Target, a bacterial nucleoside 2-deoxyribosyltransferase domain-containing protein: MAHTVYLAGGMRTGWQDQVINAAPDLDYKDPRTHGLRKEKEYTEWDLNAIDESTIMFAFLEADNPSGAGLALEIGYAKAQGKYIIFVCEAQHPHYRYFGMSRMCANRVYDYLEDGVEFLRTFQTFPRDASDPDNYYGRSRD

Starting binder, an antibody Fv: VH: EVQLVESGGGLVQPGGSLRLSCAASGFTFRRHYMSWVRQAPGKGLEWVSLIRNSLGVTYYADSVKGRFTISRDNSKNTLYLQMNSLRAEDTAVYYCARHMNKRGSNGLDVWGQGTLVTVSS VL: DIQMTQSPSSLSASVGDRVTITCQASQDIDTNLNWYQQKPGKAPKLLIYDADKLQTGVPSRFSGSGSGTDFTFTISSLQPEDIATYYCQQSLSFRLTFGQGTKVEIK

Predicted complex (target, then binder):
Amino acid sequence: MAHTVYLAGGMRTGWQDQVINAAPDLDYKDPRTHGLRKEKEYTEWDLNAIDESTIMFAFLEADNPSGAGLALEIGYAKAQGKYIIFVCEAQHPHYRYFGMSRMCANRVYDYLEDGVEFLRTFQTFPRDASDPDNYYGRSRD
Amino acid sequence: EVQLVESGGGLVQPGGSLRLSCAASGFTFRRHYMSWVRQAPGKGLEWVSLIRNSLGVTYYADSVKGRFTISRDNSKNTLYLQMNSLRAEDTAVYYCARHMNKRGSNGLDVWGQGTLVTVSS
Amino acid sequence: DIQMTQSPSSLSASVGDRVTITCQASQDIDTNLNWYQQKPGKAPKLLIYDADKLQTGVPSRFSGSGSGTDFTFTISSLQPEDIATYYCQQSLSFRLTFGQGTKVEIK
């Protein structure tokens, strides 16, 4: 079973490299690679990349001032039946506004390293995206 | 017991360098953002620098950018502040402070006792 | 950067008085505002976080309110041990900023 991971989030910190380096045996759709600047073009690219992926790895960084695009992509991925790992960083000053986005995710983490550790399980011990652990709306440990 | 203990302060001439350390204990250090906050004699609190928990992303006050470097060693539970090109206006008590990690909250909930840096000829 | 302005700069009050300090942010910070107490010669202590939430171990005579740009810190009945300087601080931006402080004294 081959998994393709769409990396959803901001592009300022290079967090995508940490994810890729920790789980190098997965295939990635990384929006940093397209270089598109027009809203219609990068929106079409991003949504198509989600369509072609089996997993969304979404990261809301604590210093991201908005997250509106990320929330939109999470909702889209949910509607398309994708397995969603959402790292909603605990330190985000507007954490409370992302409740619906968290409820769309199969897994929610407070910290990037924990989400990455879970993503690695798709590499080492391949998992079906329909795994029972993806219960919608489940509280985190 | 949750504790932060600063060290490395002292007297230094203008243009000199110092390295401050902050030893953390009693909590999961790698989970918390950390800051340095300083207070010049008779003055209010001034935030100096912040380092995030996982990506090493750092922030600096404009007054210190390019001269100070914040870093952390999560294996040693230690926060550092390398201070170069020191100026008289850098004279202050420097506090190490922990950011709380409650979801959506970011107050500085644990502070060290402070270490005095004096920059004088 | 987000500027924080406290009022007043200092005040004197009697034991048992209600004390009110205000803090104004230069832009909307939602509820991302914290209040600290600093006694002479000591490190600051967090009292209130997220505008109105009382930190563990802090007496209930301390309270906070507000959102957006205007915030209020209240000591419902001033005690002798409350002699300190009080600071507000915004945490919406990770370029943190403090108010200039309010020194509280007993008459």

The target site combines acidic residues (Asp63, Glu89, Asp110, Glu113, Asp114), a stretch from Ala90 to Tyr97, and a hydrophobic patch around Trp15 and Leu112. Numbering is sequential along each chain. All structures and outcomes are computed predictions, untested by experiment.

## Trial 1

Q: Any binding penalty from heavy-chain R30S/Y33R/S54D/G104L?

A: Yes, a predicted penalty. Heavy-chain Arg33 gains salt bridges to target Asp63 and Glu89, and heavy-chain Leu104 adds packing. However, R30S loses a salt bridge to target Glu113, and S54D puts negative charge beside target Glu89. These costs may outweigh the gains. The starting design remains the current lead.

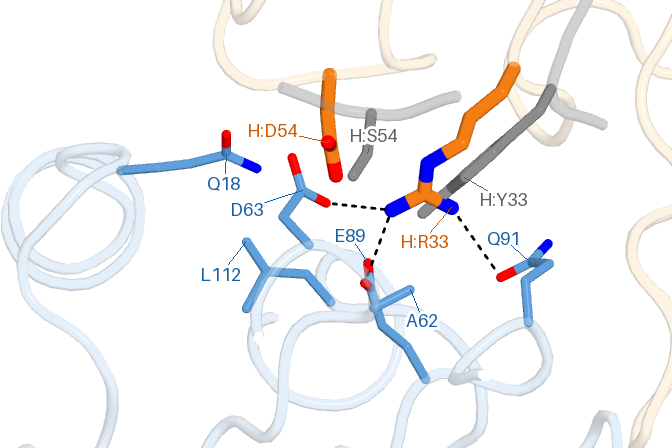
Heavy-chain Y33R/S54D, old side chains gray and new orange, with target Asp63, Glu89 and Gln91 in blue. Here and below, any dashes link polar atoms that lie close in one sampled model; the text counts only contacts that most of the models share.

## Trial 2

Q: Is binding diminished in the heavy-chain N101T variant?

A: No; predicted binding is enhanced, making this the current lead. In CDR-H3, asparagine hydrogen-bonds to target Tyr111, which threonine only grazes. Yet heavy-chain Ser105 gains a backbone hydrogen bond to target Gln91, so threonine may help by shaping the loop.

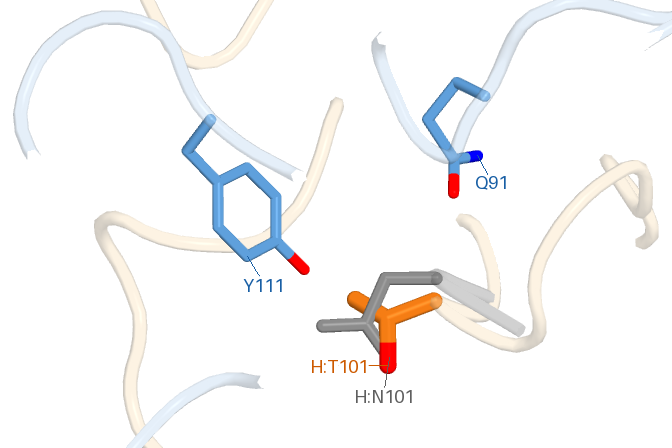
Heavy-chain N101T with target Gln91 and Tyr111.

## Trial 3

Q: Pick the word for binding with heavy-chain Y33F/R52S/R103G and light-chain T31D: stronger or weaker?

A: Weaker, by prediction. Removing the arginines breaks salt bridges from CDR-H2 to target Asp63 and Glu89, and from CDR-H3 to target Asp110. Broader packing by heavy-chain Phe33 and a bridge from light-chain Asp31 to target Arg96 apparently cannot compensate.

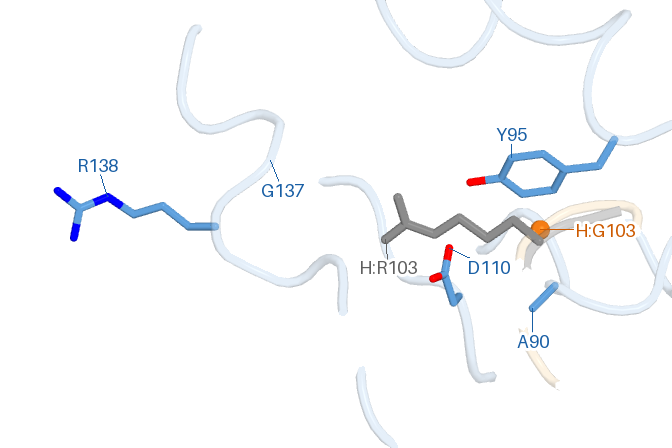
Heavy-chain R103G with target Ala90, Tyr95 and Asp110.

## Trial 4

Q: Which label suits light-chain L92V: beneficial, detrimental, or neutral?

A: Neutral for predicted binding, so the current lead stays. This CDR-L3 leucine rests against target Pro93 and His94, while the shorter valine scarcely reaches them, suggesting that this packing contributes little.

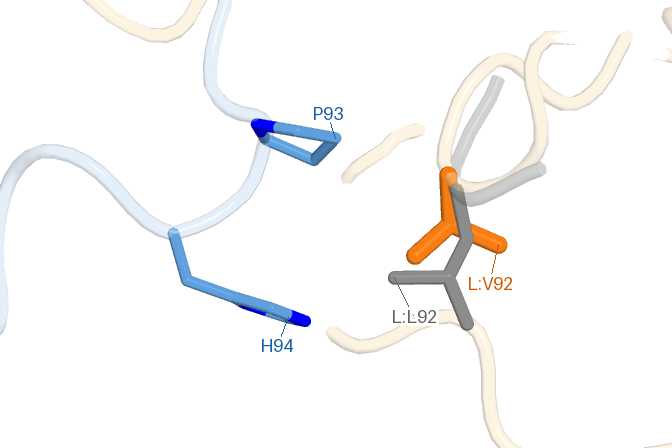
Light-chain L92V with target Pro93 and His94.

## Trial 5

Q: Might you tell me whether heavy-chain T101S makes a weaker binder?

A: Yes, it is predicted to be weaker. Both side chains merely brush the target, but heavy-chain Ser105 loses its bond to target Gln91, and heavy-chain Arg103 its packing against target Ala90. Threonine's branched side chain may steady CDR-H3 as neither serine nor asparagine does.

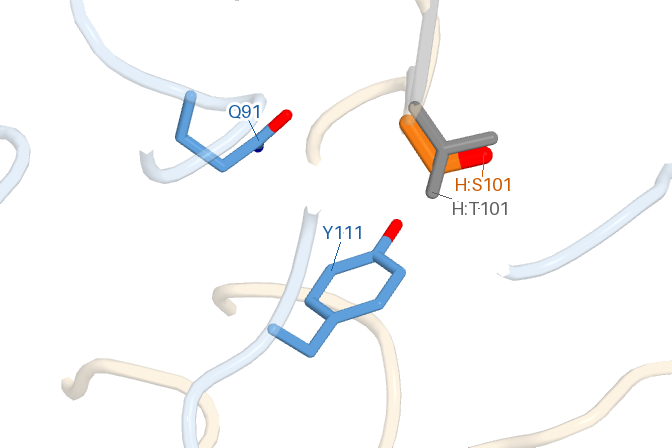
Heavy-chain T101S with target Gln91 and Tyr111.

## Trial 6

Q: Say we introduce light-chain T31Q. Gain, loss, or no real change?

A: No real change in computed binding, so threonine stays. Both polar side chains at this CDR-L1 position only skim target Arg96, despite glutamine's longer reach.

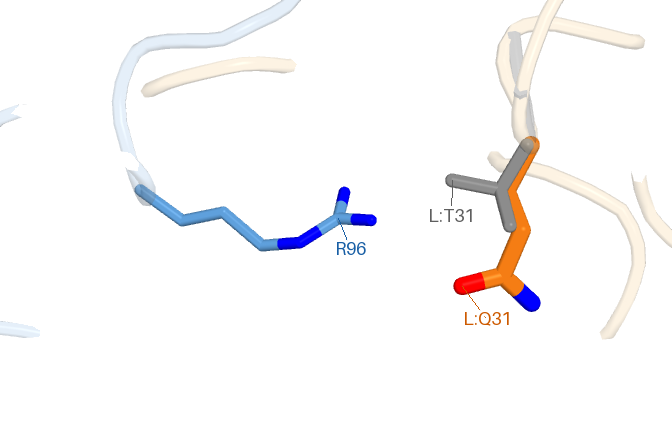
Light-chain T31Q with target Arg96.

## Trial 7

Q: Any binding penalty from heavy-chain Y33F alone?

A: None; it is a predicted bonus and joins the current lead. The CDR-H1 tyrosine lies against target Gln91, while phenylalanine also meets target Ala62. Tyrosine's initial hydrogen bond to target Glu89 is already absent, so shedding the hydroxyl may let the ring settle at little cost.

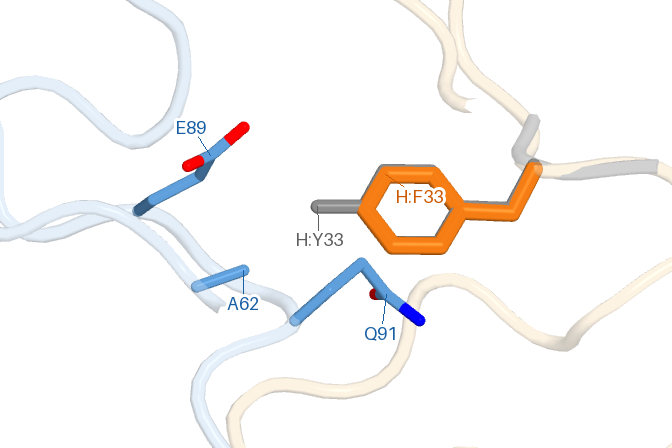
Heavy-chain Y33F with target Ala62, Glu89 and Gln91.

## Trial 8

Q: Is binding diminished with heavy-chain R30L/S54T and light-chain T31S/L92Y?

A: Yes, predicted binding is diminished. R30L forfeits the salt bridge to target Glu113, which heavy-chain Thr54 only grazes. T31S loses the current lead's hydrogen bond to target Arg96, and L92Y keeps packing against target His94 but not Pro93. No single substitution can be blamed.

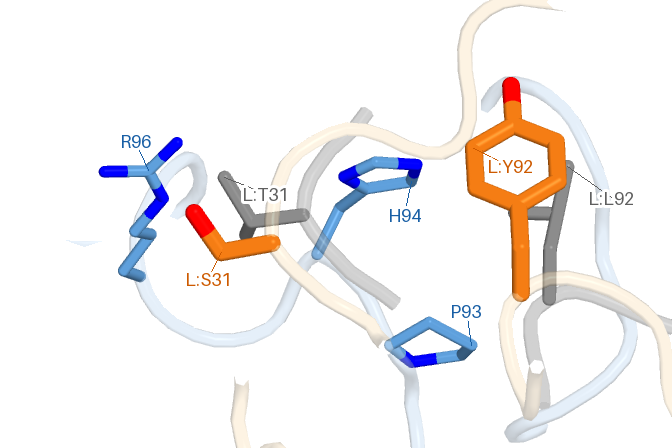
Light-chain T31S/L92Y with target Pro93, His94 and Arg96.

## Trial 9

Q: Pick the word for binding with light-chain T31D: stronger or weaker?

A: Neither; it is modelled as about equal, and threonine stays. The hydrogen bond to target Arg96 disappears, and aspartate forms no salt bridge this time. Nearby opposite charges do not guarantee a gain.

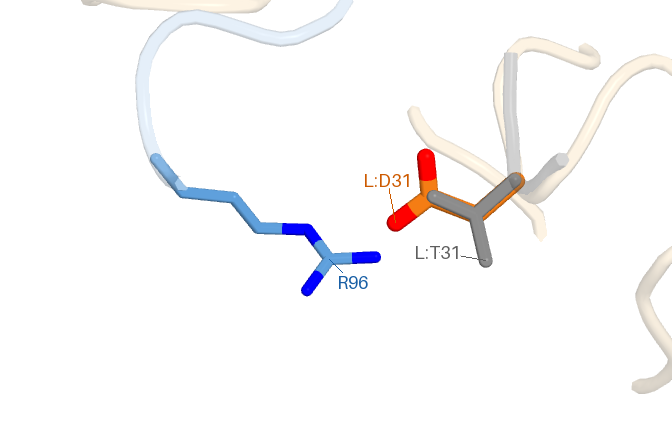
Light-chain T31D with target Arg96.

## Trial 10

Q: Is heavy-chain L55S beneficial, detrimental, or neutral?

A: Detrimental to predicted binding. This CDR-H2 leucine nestles among target Trp15, Gln18, Phe59 and Leu112. Serine makes no lasting contact, probably being too small and polar for this largely hydrophobic patch.

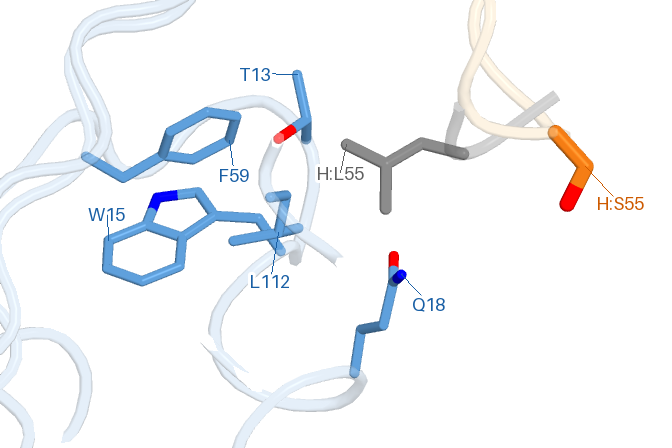
Heavy-chain L55S with target Trp15, Gln18, Phe59 and Leu112.

## Trial 11

Q: Could you tell me whether heavy-chain R103G alone weakens binding?

A: Yes, predicted binding is far weaker. Arginine pairs with target Asp110 and lies against target Ala90 and Tyr95; glycine has no side chain for either job. Heavy-chain Met100, Ser105 and Asn106 also lose hydrogen bonds to target Gln91, suggesting that the arginine anchors the whole loop.

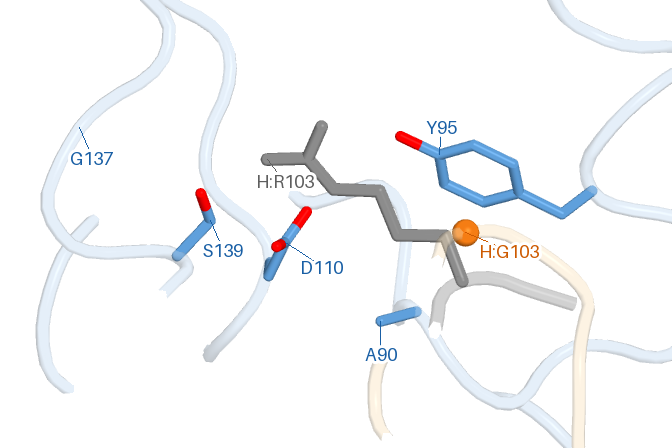
Heavy-chain R103G with target Ala90, Tyr95 and Asp110.

## Trial 12

Q: Say we introduce light-chain S91A. Gain, loss, or no real change?

A: No real change is predicted, so serine stays. Either CDR-L3 residue hardly reaches target Pro93. Light-chain Asp30 loses its hydrogen bond to target His94, at no evident cost.

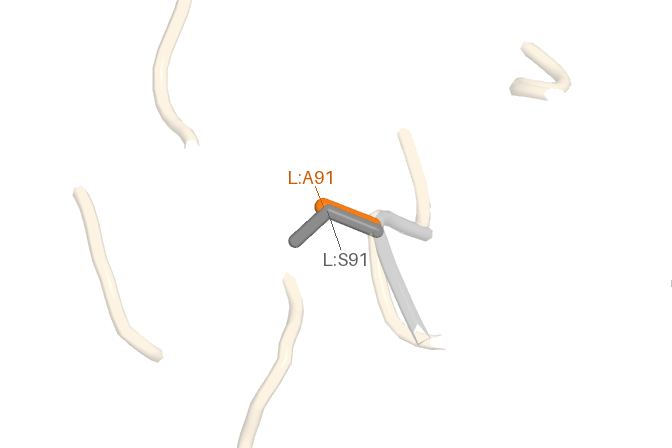
Light-chain S91A, with no target residue close enough to draw.

## Trial 13

Q: Any binding penalty from heavy-chain N53P/S54Y/S105G with light-chain L92V?

A: None; a bonus is predicted, and all four enter the current lead. In CDR-H2, heavy-chain Ser54 has no stable contact, whereas tyrosine hydrogen-bonds to target Gln18 and lies across it, Leu112 and Glu113. N53P gives up only glancing contacts, S105G loses the backbone bond to target Gln91, and L92V retains packing against target Pro93. The tyrosine plausibly drives the gain, but no variant isolates it.

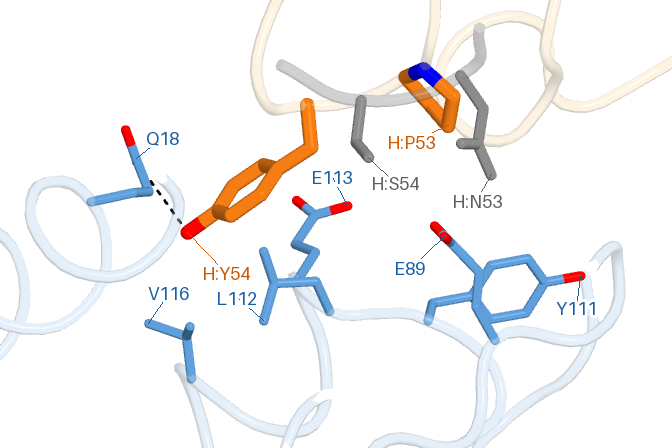
Heavy-chain N53P/S54Y with target Gln18, Leu112 and Glu113.

## Trial 14

Q: Is binding diminished with heavy-chain Y54L/M100V/G104L and light-chain T31R?

A: Yes, predicted binding falls sharply. Y54L loses the hydrogen bond to target Gln18 and packing against target Glu113. G104L breaks a backbone hydrogen bond with target Ala90, while M100V preserves one with target Gln91. T31R replaces a hydrogen bond to target Arg96 with neighboring positive charges. Several costs probably accumulate.

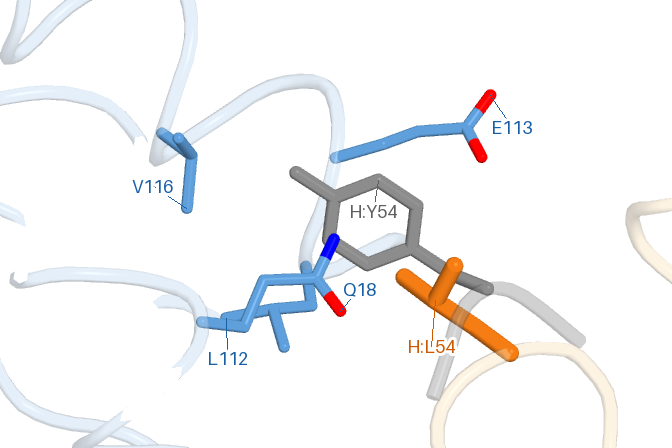
Heavy-chain Y54L with target Gln18, Leu112 and Glu113.

## Trial 15

Q: Pick the word for binding with heavy-chain Y59E: stronger or weaker?

A: Much weaker, by prediction. This CDR-H2 tyrosine rests against target Asp63 and hydrogen-bonds to it. Glutamate instead pairs with target Arg12, while heavy-chain Tyr54 and Leu55 each lose some packing. The salt bridge seems a poor exchange for the ring's fit.

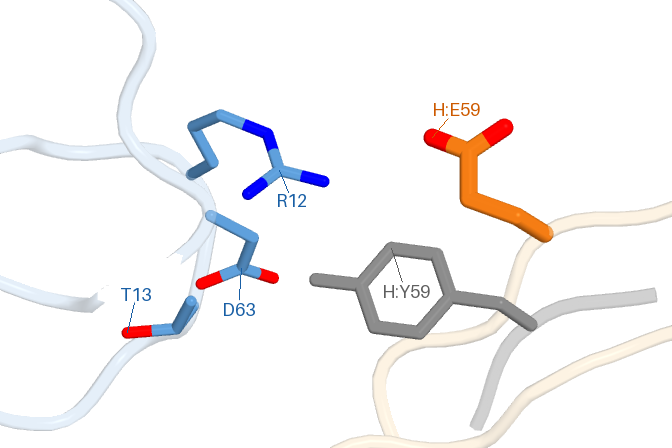
Heavy-chain Y59E with target Arg12, Thr13 and Asp63.

## The resulting design

The best design comes from trial 13, carries heavy-chain Y33F/N53P/S54Y/N101T/S105G and light-chain L92V, and is predicted to bind far better than the start.

Its sequence: VH: EVQLVESGGGLVQPGGSLRLSCAASGFTFRRHFMSWVRQAPGKGLEWVSLIRPYLGVTYYADSVKGRFTISRDNSKNTLYLQMNSLRAEDTAVYYCARHMTKRGGNGLDVWGQGTLVTVSS VL: DIQMTQSPSSLSASVGDRVTITCQASQDIDTNLNWYQQKPGKAPKLLIYDADKLQTGVPSRFSGSGSGTDFTFTISSLQPEDIATYYCQQSVSFRLTFGQGTKVEIK

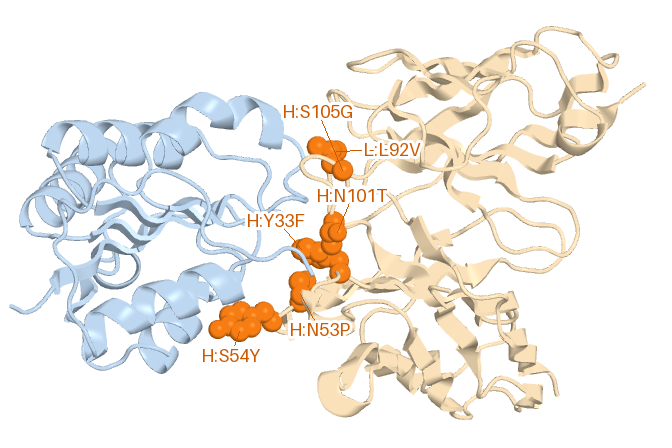
The final complex, target pale blue and binder pale orange, with substituted side chains as orange spheres.

The predictions favor arginines facing the target's acids. The clearest case is heavy-chain Arg103 at target Asp110. Heavy-chain Arg52 at target Asp63 and Glu89, and heavy-chain Arg30 at target Glu113, have support only from combined substitutions.

They also favor substantial side chains in CDR-H2: heavy-chain Leu55 on the hydrophobic patch, Tyr59 against target Asp63, and probably heavy-chain Tyr54 against target Gln18. Near target Gln91, they prefer phenylalanine at heavy-chain position 33 and threonine at 101. Light-chain positions 31, 91 and 92 tolerate the single substitutions tried.

The predictions argue against shrinking the anchoring side chains or trading heavy-chain Tyr59 for an acid. Less certainly, they discourage replacing heavy-chain Gly104 with leucine, or placing like charges beside target Glu89 or Arg96.